User: The target is a DUF3861 domain-containing protein: MSYRYRITIEKLGPLQSHRQEEESLQFCADNHDPLLEIVKAIRAKRLLDMDRSASLAIGLKLLGEIVLEKRKDPLFAPLVLPIRNFTQQLKSLEPVSNTTKP

The starting design is an antibody Fv: VH: EVQLVESGGGLVQPGRSLRLSCTASGFTLSKYNMDWVRQAPGKGLEWVAEIGKTPRYIHTEYAESVKGRFTISRDDSKSIVYLQMNSLRTEDTALYYCTREAYDYDRRSSLGAMDVWGKGTTVTVSS VL: DIQMTQSPSSVSASVGDRVTITCRASQSVLRFVNWYQQKPGKAPKLLIYKASTLFSGVPSRFSGSGSGTDFTLTISSLQPEDFASYFCQQDLPTPYTFGGGTKVEME

Predicted structure:
Amino acid sequence: MSYRYRITIEKLGPLQSHRQEEESLQFCADNHDPLLEIVKAIRAKRLLDMDRSASLAIGLKLLGEIVLEKRKDPLFAPLVLPIRNFTQQLKSLEPVSNTTKP
Amino acid sequence: EVQLVESGGGLVQPGRSLRLSCTASGFTLSKYNMDWVRQAPGKGLEWVAEIGKTPRYIHTEYAESVKGRFTISRDDSKSIVYLQMNSLRTEDTALYYCTREAYDYDRRSSLGAMDVWGKGTTVTVSS
Amino acid sequence: DIQMTQSPSSVSASVGDRVTITCRASQSVLRFVNWYQQKPGKAPKLLIYKASTLFSGVPSRFSGSGSGTDFTLTISSLQPEDFASYFCQQDLPTPYTFGGGTKVEME
């Protein structure tokens, strides 16, 4: 099953006006994984803060989809196993309780 | 009619060399990744080598058991794929298939699966 | 290298039976498993790729499932022409490895 996403990048800073109309990019991406649920799962691991966890999740899945599609191409082939291995290790991390903080 | 025909097999002594040829017809060879797969008598299938499609066919890959001894190559103008087999060993005895990897024209990518197979050519390495 | 362990090595079945063949990878191959059918004296032919996608011209009684390490080929109602050997194969990284095969026999 494949999912389709619209991804929007909007420039926010360093504090300029007219960001929405002049400094926005949109594009569509297909992915075989449910990206929003993956973001939640990575955030629960507490490896990174909320925004960096989302960045890692989305970046990894967007890059990974292209790498797998092009896995026979010499440019992309060297990334196939490292990305699979990193993704597997990331998924294996246990969620961290968020009820206690020093 | 899409077809692959292997030739060049035979009986050879250990340590000798043999070159297999695979003649492609019914499709444009340069657009496809190609493989050699072998099957020893009474045994399963073993992937041997892969060569990438033009223009990026500079990539070649080999099974560890043949690396350094076998060389896959292609001549797209003649629609032929070759397997040069040097320093042959008795465990190289097998039926050697030439195969074509399926291609997805919409996504411009190889699917990896082997959708066309030849009938094979037999290599026997024996004293 | 990623080993593909296929089971059973053989199965005796009758026309009309449901046949299930499994393939286990020693490491995750994601969805990149292909299934082939080979009849005696003939070259293999592709049945399924990407674990579950039916190759063109293959009867709908064949289906595939799985991802990661565990994969299944199912023949929903065995036909006389389905008595053959079946092989799984992973194509994620080189070396591309095959399972040991499953022979489906009449009886």

How does it sit on the target?

Model: The heavy chain (HC) mainly holds the target's R71 to P74 loop and the helix end before it. HC E50 and E101 form salt bridges with target K72, and light-chain (LC) D91 forms one with target R71. The LC also lays hydrophobic side chains against the target's helical residues L68, V80 and L81. Numbering runs sequentially along each chain.

Every structure and binding outcome here is computed rather than measured.

User: LC Y96, in CDR-L3, lies against target K72 and hydrogen bonds to it. What does Y96->D do?

Model: The modelled interface improves, and this design becomes the current lead. The aspartate forms a salt bridge with target K72, while HC E101 loses its own and HC R56 stops resting on target D73. A carboxylate here probably suits the lysine well enough to outweigh those losses.

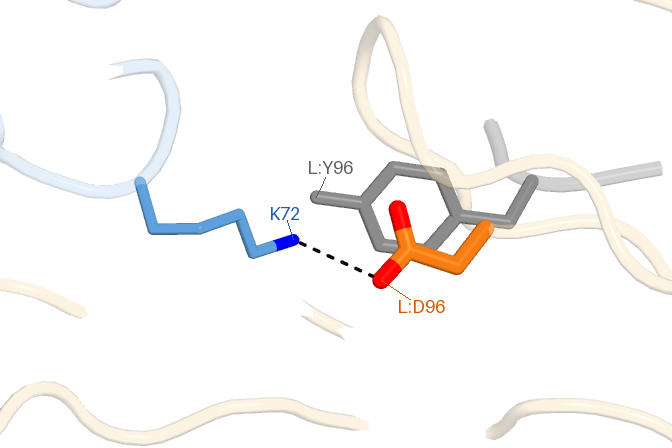
LC Y96->D is shown beside target K72, with the old side chain gray, the new one orange and the target blue. Each close-up shows one of several predicted models, with close polar atoms joined by dashes; the description keeps to bonds found in a majority of the models.

User: LC F32, in CDR-L1, rests on target L68 and R71. How does F32->W fare?

Model: It ranks about level, so the current lead stands. Tryptophan covers the same residues, and HC H59 gains a hydrogen bond to the target's K72 backbone. The larger ring apparently fits but adds little.

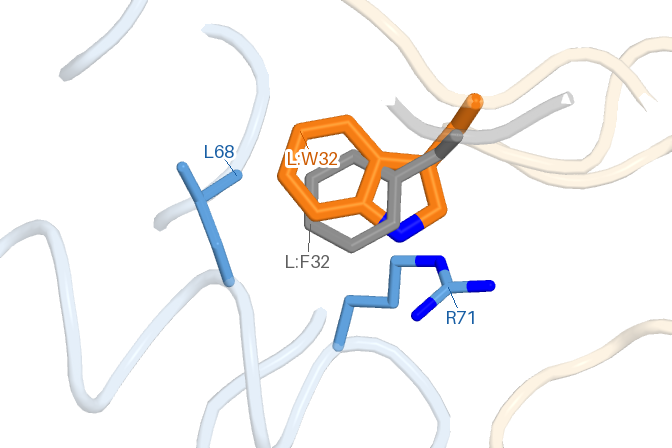
LC F32->W is shown with target L68 and R71.

User: HC G112, in CDR-H3, only grazes target R71 and K72. What about G112->E?

Model: This edit is expected to hurt. Glutamate presses against both residues and HC Y57 engages target D73, but target K72 loses its salt bridge with HC E50 and its contact with HC S110. Adding a side chain may disturb the arrangement around the lysine.

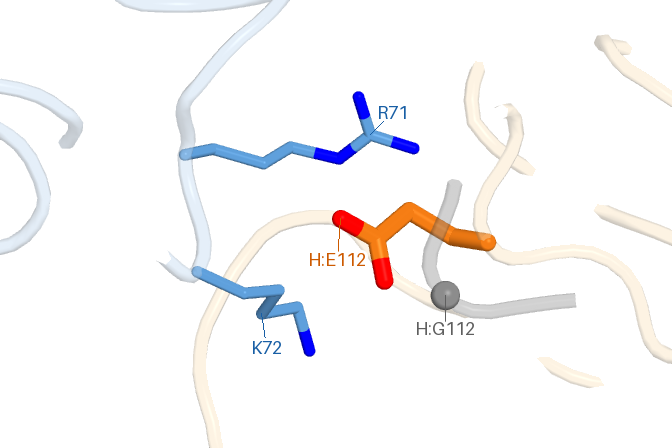
HC G112->E is shown with target R71 and K72.

User: LC L92, in CDR-L3, sits against target V80. What happens with L92->I?

Model: The design ranks far lower. It yields no reliable pose, so its contacts cannot be read. Isoleucine is just as hydrophobic but branches nearer the backbone, which suggests that shape matters here.

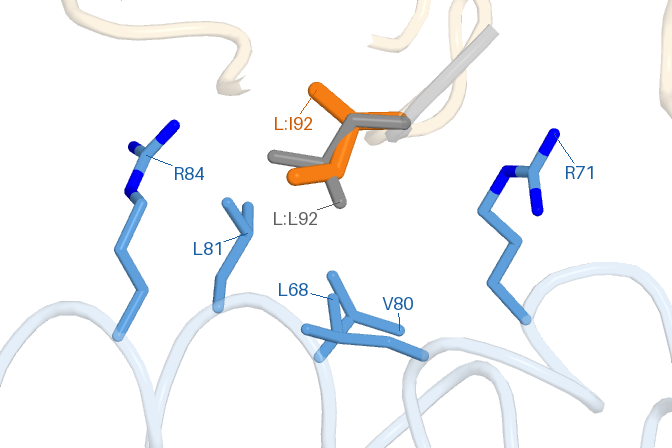
LC L92->I is shown with target L68, R71, V80, L81 and R84.

User: HC H59, in CDR-H2, leans on target P74. How does H59->V compare?

Model: It is disfavored by the calculation. Valine still meets the proline, but HC S109, HC S110 and LC R31 lose their packing against target E69, K72 and H32, respectively. The shorter side chain may change how the antibody settles.

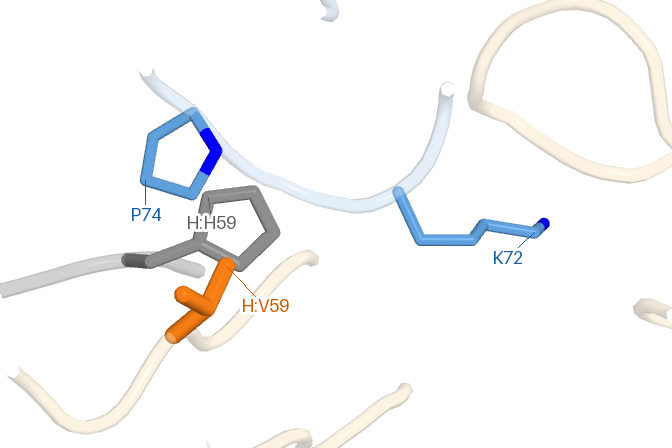
HC H59->V is shown with target K72 and P74.

User: Back at LC F32, against target L68 and R71, what does F32->R do?

Model: It is predicted to be severely damaging, and the antibody's placement becomes uncertain. A plausible cause is the exchange of an aromatic surface for a positive charge beside target R71.

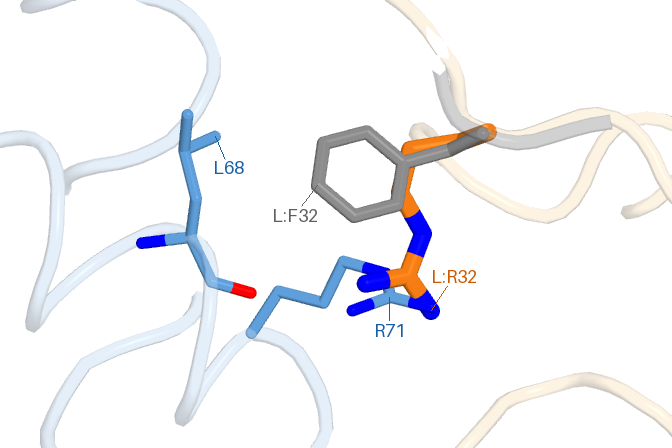
LC F32->R is laid onto the earlier design's pose, with target L68 and R71.

User: HC Y57, in CDR-H2, makes no consistent contact with the target. What about Y57->T?

Model: The design ranks higher and becomes the current lead. Threonine only brushes target P74, but HC T54 now rests on target D73 and HC H59 hydrogen bonds to the target's K72 backbone, while HC S110 loses its packing on that lysine. The benefit seems indirect, perhaps because a smaller residue lets the loop seat better.

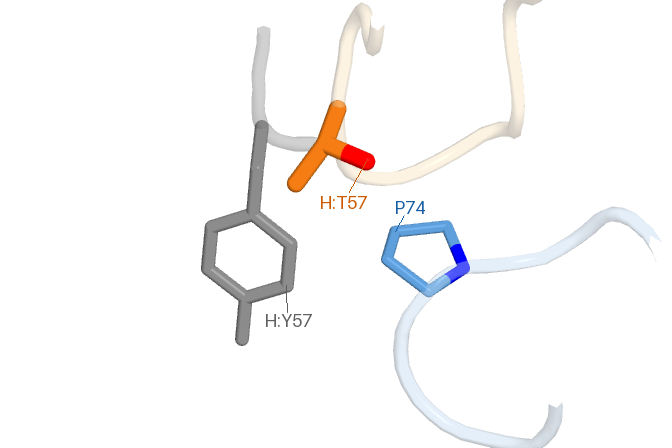
HC Y57->T is shown with target P74, the old binder laid onto the new pose.

User: LC L92 touches target V80. How does L92->Y fare?

Model: The calculation strongly disfavors it and gives no trustworthy pose. With isoleucine also ranking far lower, this site appears sensitive to both branching and bulk.

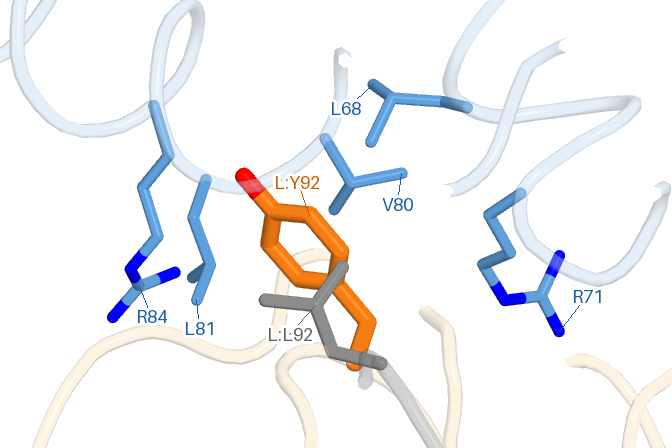
LC L92->Y is shown with target L68, R71, V80, L81 and R84.

User: HC Y103, in CDR-H3, has no regular partner on the target. What does Y103->R change?

Model: The ranking is essentially unchanged, and tyrosine stays. Arginine finds no lasting partner either, which probably explains the indifference.

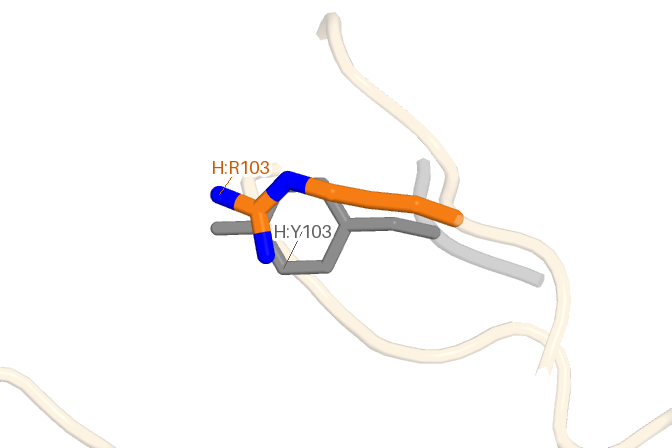
HC Y103->R is shown with no target residue near enough to draw.

User: LC F32 lies on target L68 and R71. What happens with F32->E?

Model: The modelled interface deteriorates. Glutamate still touches target L68 and forms a salt bridge with target R71, but LC K50 now brings a positive charge close to that arginine. The new pair probably cannot repay this repulsion and the loss of the ring, which tryptophan preserves.

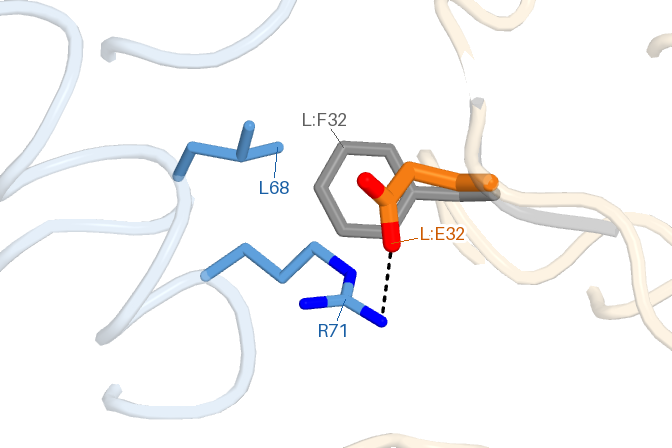
LC F32->E is shown with target L68 and R71.

User: HC S109, in CDR-H3, nestles against target E69 and K70 and hydrogen bonds to the E69 backbone. What about S109->Y?

Model: This design ranks lower. Tyrosine touches both residues but loses the hydrogen bond. HC R107 also stops packing against target E69, and HC R108 loses its backbone hydrogen bond to target K70. The ring likely displaces a closely fitted stretch of loop.

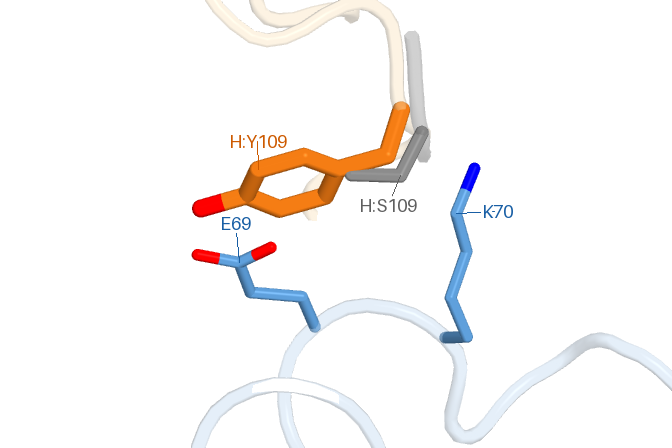
HC S109->Y is shown with target E69 and K70.

User: LC D91, in CDR-L3, holds target R71 through a salt bridge and a backbone hydrogen bond. How does D91->L do?

Model: It is predicted to be damaging. The backbone bond survives and leucine lies against the arginine, but nonpolar contact seems a poor substitute for the lost charge pair.

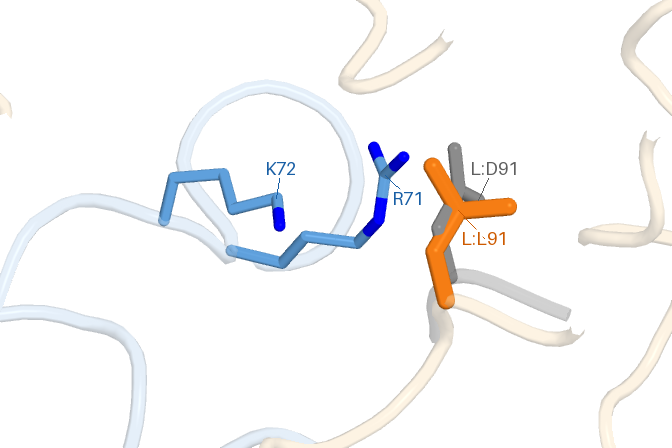
LC D91->L is shown with target R71 and K72.

User: HC T54, in CDR-H2, rests on target D73. What does T54->N do?

Model: The edit is expected to hurt. Asparagine makes no stable contact, and HC H59 loses its bond to the target's K72 backbone, although HC S110 regains contact with that lysine. Threonine's compact, branched shape may help keep CDR-H2 seated.

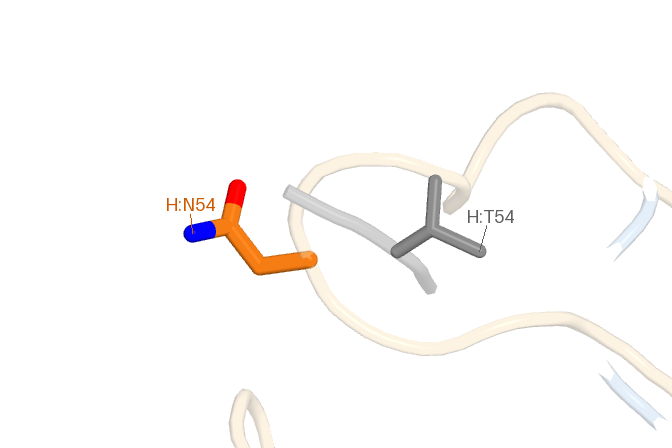
HC T54->N is shown with the old binder laid onto the new pose and no target residue near enough to draw.

User: LC P93, in CDR-L3, contacts target L81. How does P93->V fare?

Model: It is favored by the calculation and joins the current lead. Valine reaches target V80 as well as L81, so the gain plausibly comes from fuller coverage of this hydrophobic patch.

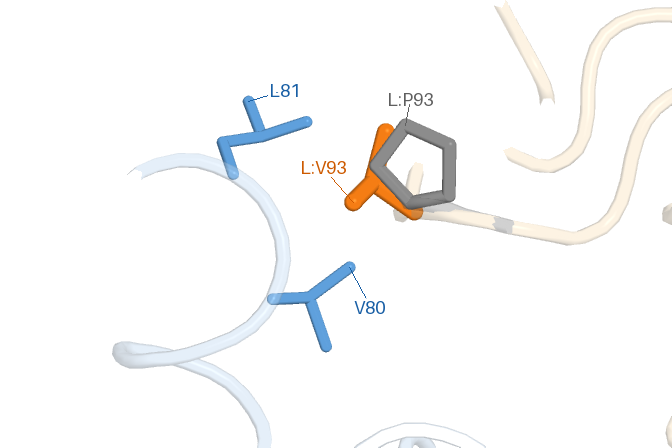
LC P93->V is shown with target V80 and L81.

User: HC R108, in CDR-H3, hydrogen bonds through its backbone to target K70. What about R108->Q?

Model: It is predicted to be tolerated, without gain, so arginine stays. Glutamine keeps the same bond, which presumably depends little on the side chain.

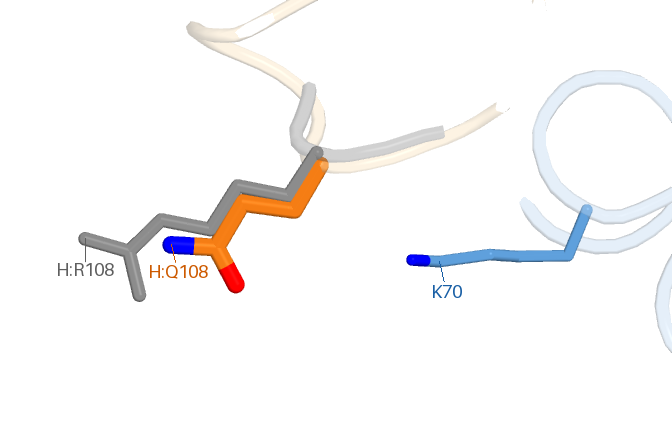
HC R108->Q is shown with target K70.

User: LC R31, in CDR-L1, now only skims target H32, E65 and L68. What does R31->K do?

Model: The design ranks about the same, and the current lead is kept. Lysine skims only target H32, suggesting that these glancing contacts contribute little.

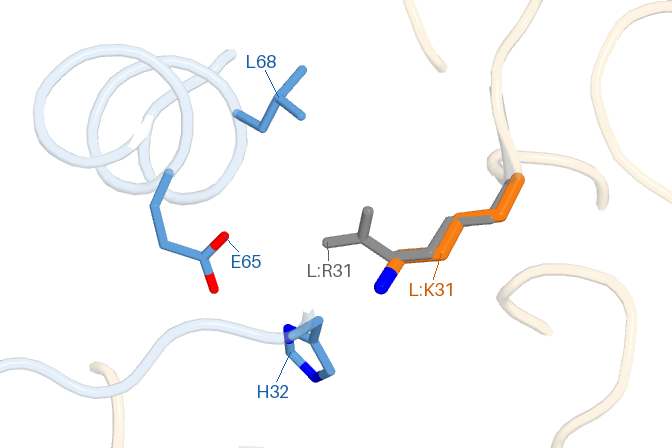
LC R31->K is shown with target H32, E65 and L68.

User: LC V93 covers target V80 and L81. What happens with V93->F?

Model: The modelled interface deteriorates sharply. Phenylalanine keeps target L81 but trades target V80 for R84. Proline also lacks the V80 contact, so that loss may be only part of the cause; the ring is probably too bulky for the site.

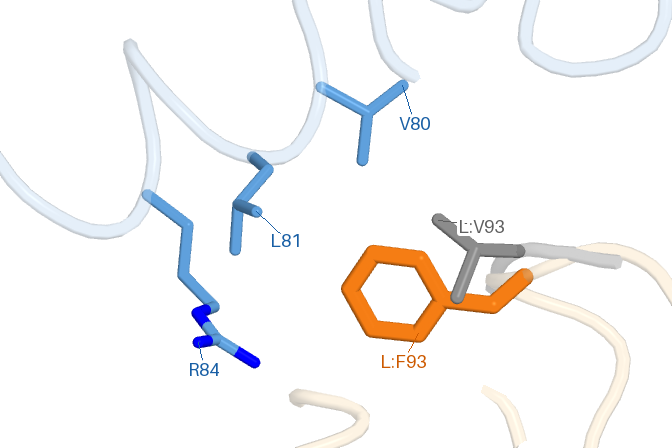
LC V93->F is shown with target V80, L81 and R84.

User: LC S28, in CDR-L1, makes a backbone hydrogen bond to target R84. How does S28->I compare?

Model: The calculation finds little difference, so serine stays. Isoleucine keeps the bond and lies against target R84 and Q88, but LC L30 loses its contact with that arginine. The changes may simply cancel.

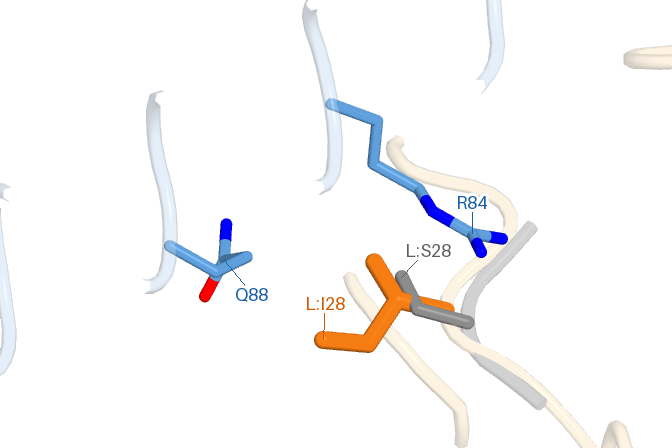
LC S28->I is shown with target R84 and Q88.

User: Which design ranks highest overall, and what does this target want from a binder?

Model: The design carrying HC Y57->T and LC Y96->D/P93->V ranks far above the start, with a confidently predicted interface: VH: EVQLVESGGGLVQPGRSLRLSCTASGFTLSKYNMDWVRQAPGKGLEWVAEIGKTPRTIHTEYAESVKGRFTISRDDSKSIVYLQMNSLRTEDTALYYCTREAYDYDRRSSLGAMDVWGKGTTVTVSS VL: DIQMTQSPSSVSASVGDRVTITCRASQSVLRFVNWYQQKPGKAPKLLIYKASTLFSGVPSRFSGSGSGTDFTLTISSLQPEDFASYFCQQDLVTPDTFGGGTKVEME

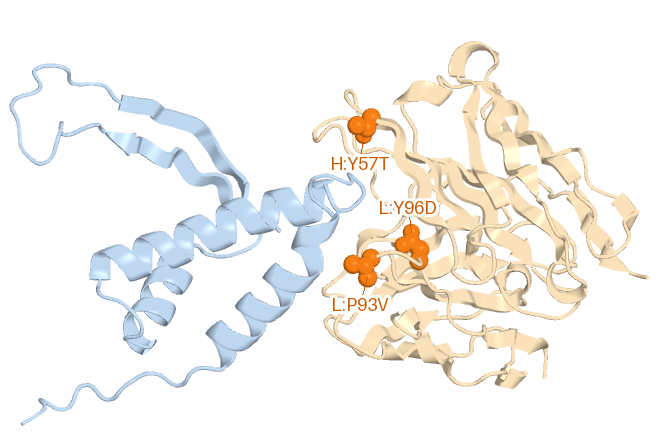
The whole final complex is shown with the target pale blue, the binder pale orange and the side chains that differ from the start as orange spheres.

The predictions favor acidic partners for the target's basic loop: LC D91 for target R71, and LC D96 with HC E50 for target K72. Placement matters, since glutamate at LC 32 or HC 112 ranks lower despite reaching the same loop.

Against the target's helices, they favor closely fitted hydrophobic side chains: an aromatic ring at LC 32 over target L68 and neighboring R71, leucine at LC 92 on target V80, and valine at LC 93 across target V80 and L81. On the HC, they favor threonines at 54 and 57 and histidine at 59 near target D73 and P74, with small residues at 109 and 112.

The tested edits at HC 103, HC 108, LC 28 and LC 31 make little predicted difference. The changes the predictions most strongly disfavor are arginine at LC 32, isoleucine at LC 92, and a bulky ring at LC 92 or 93.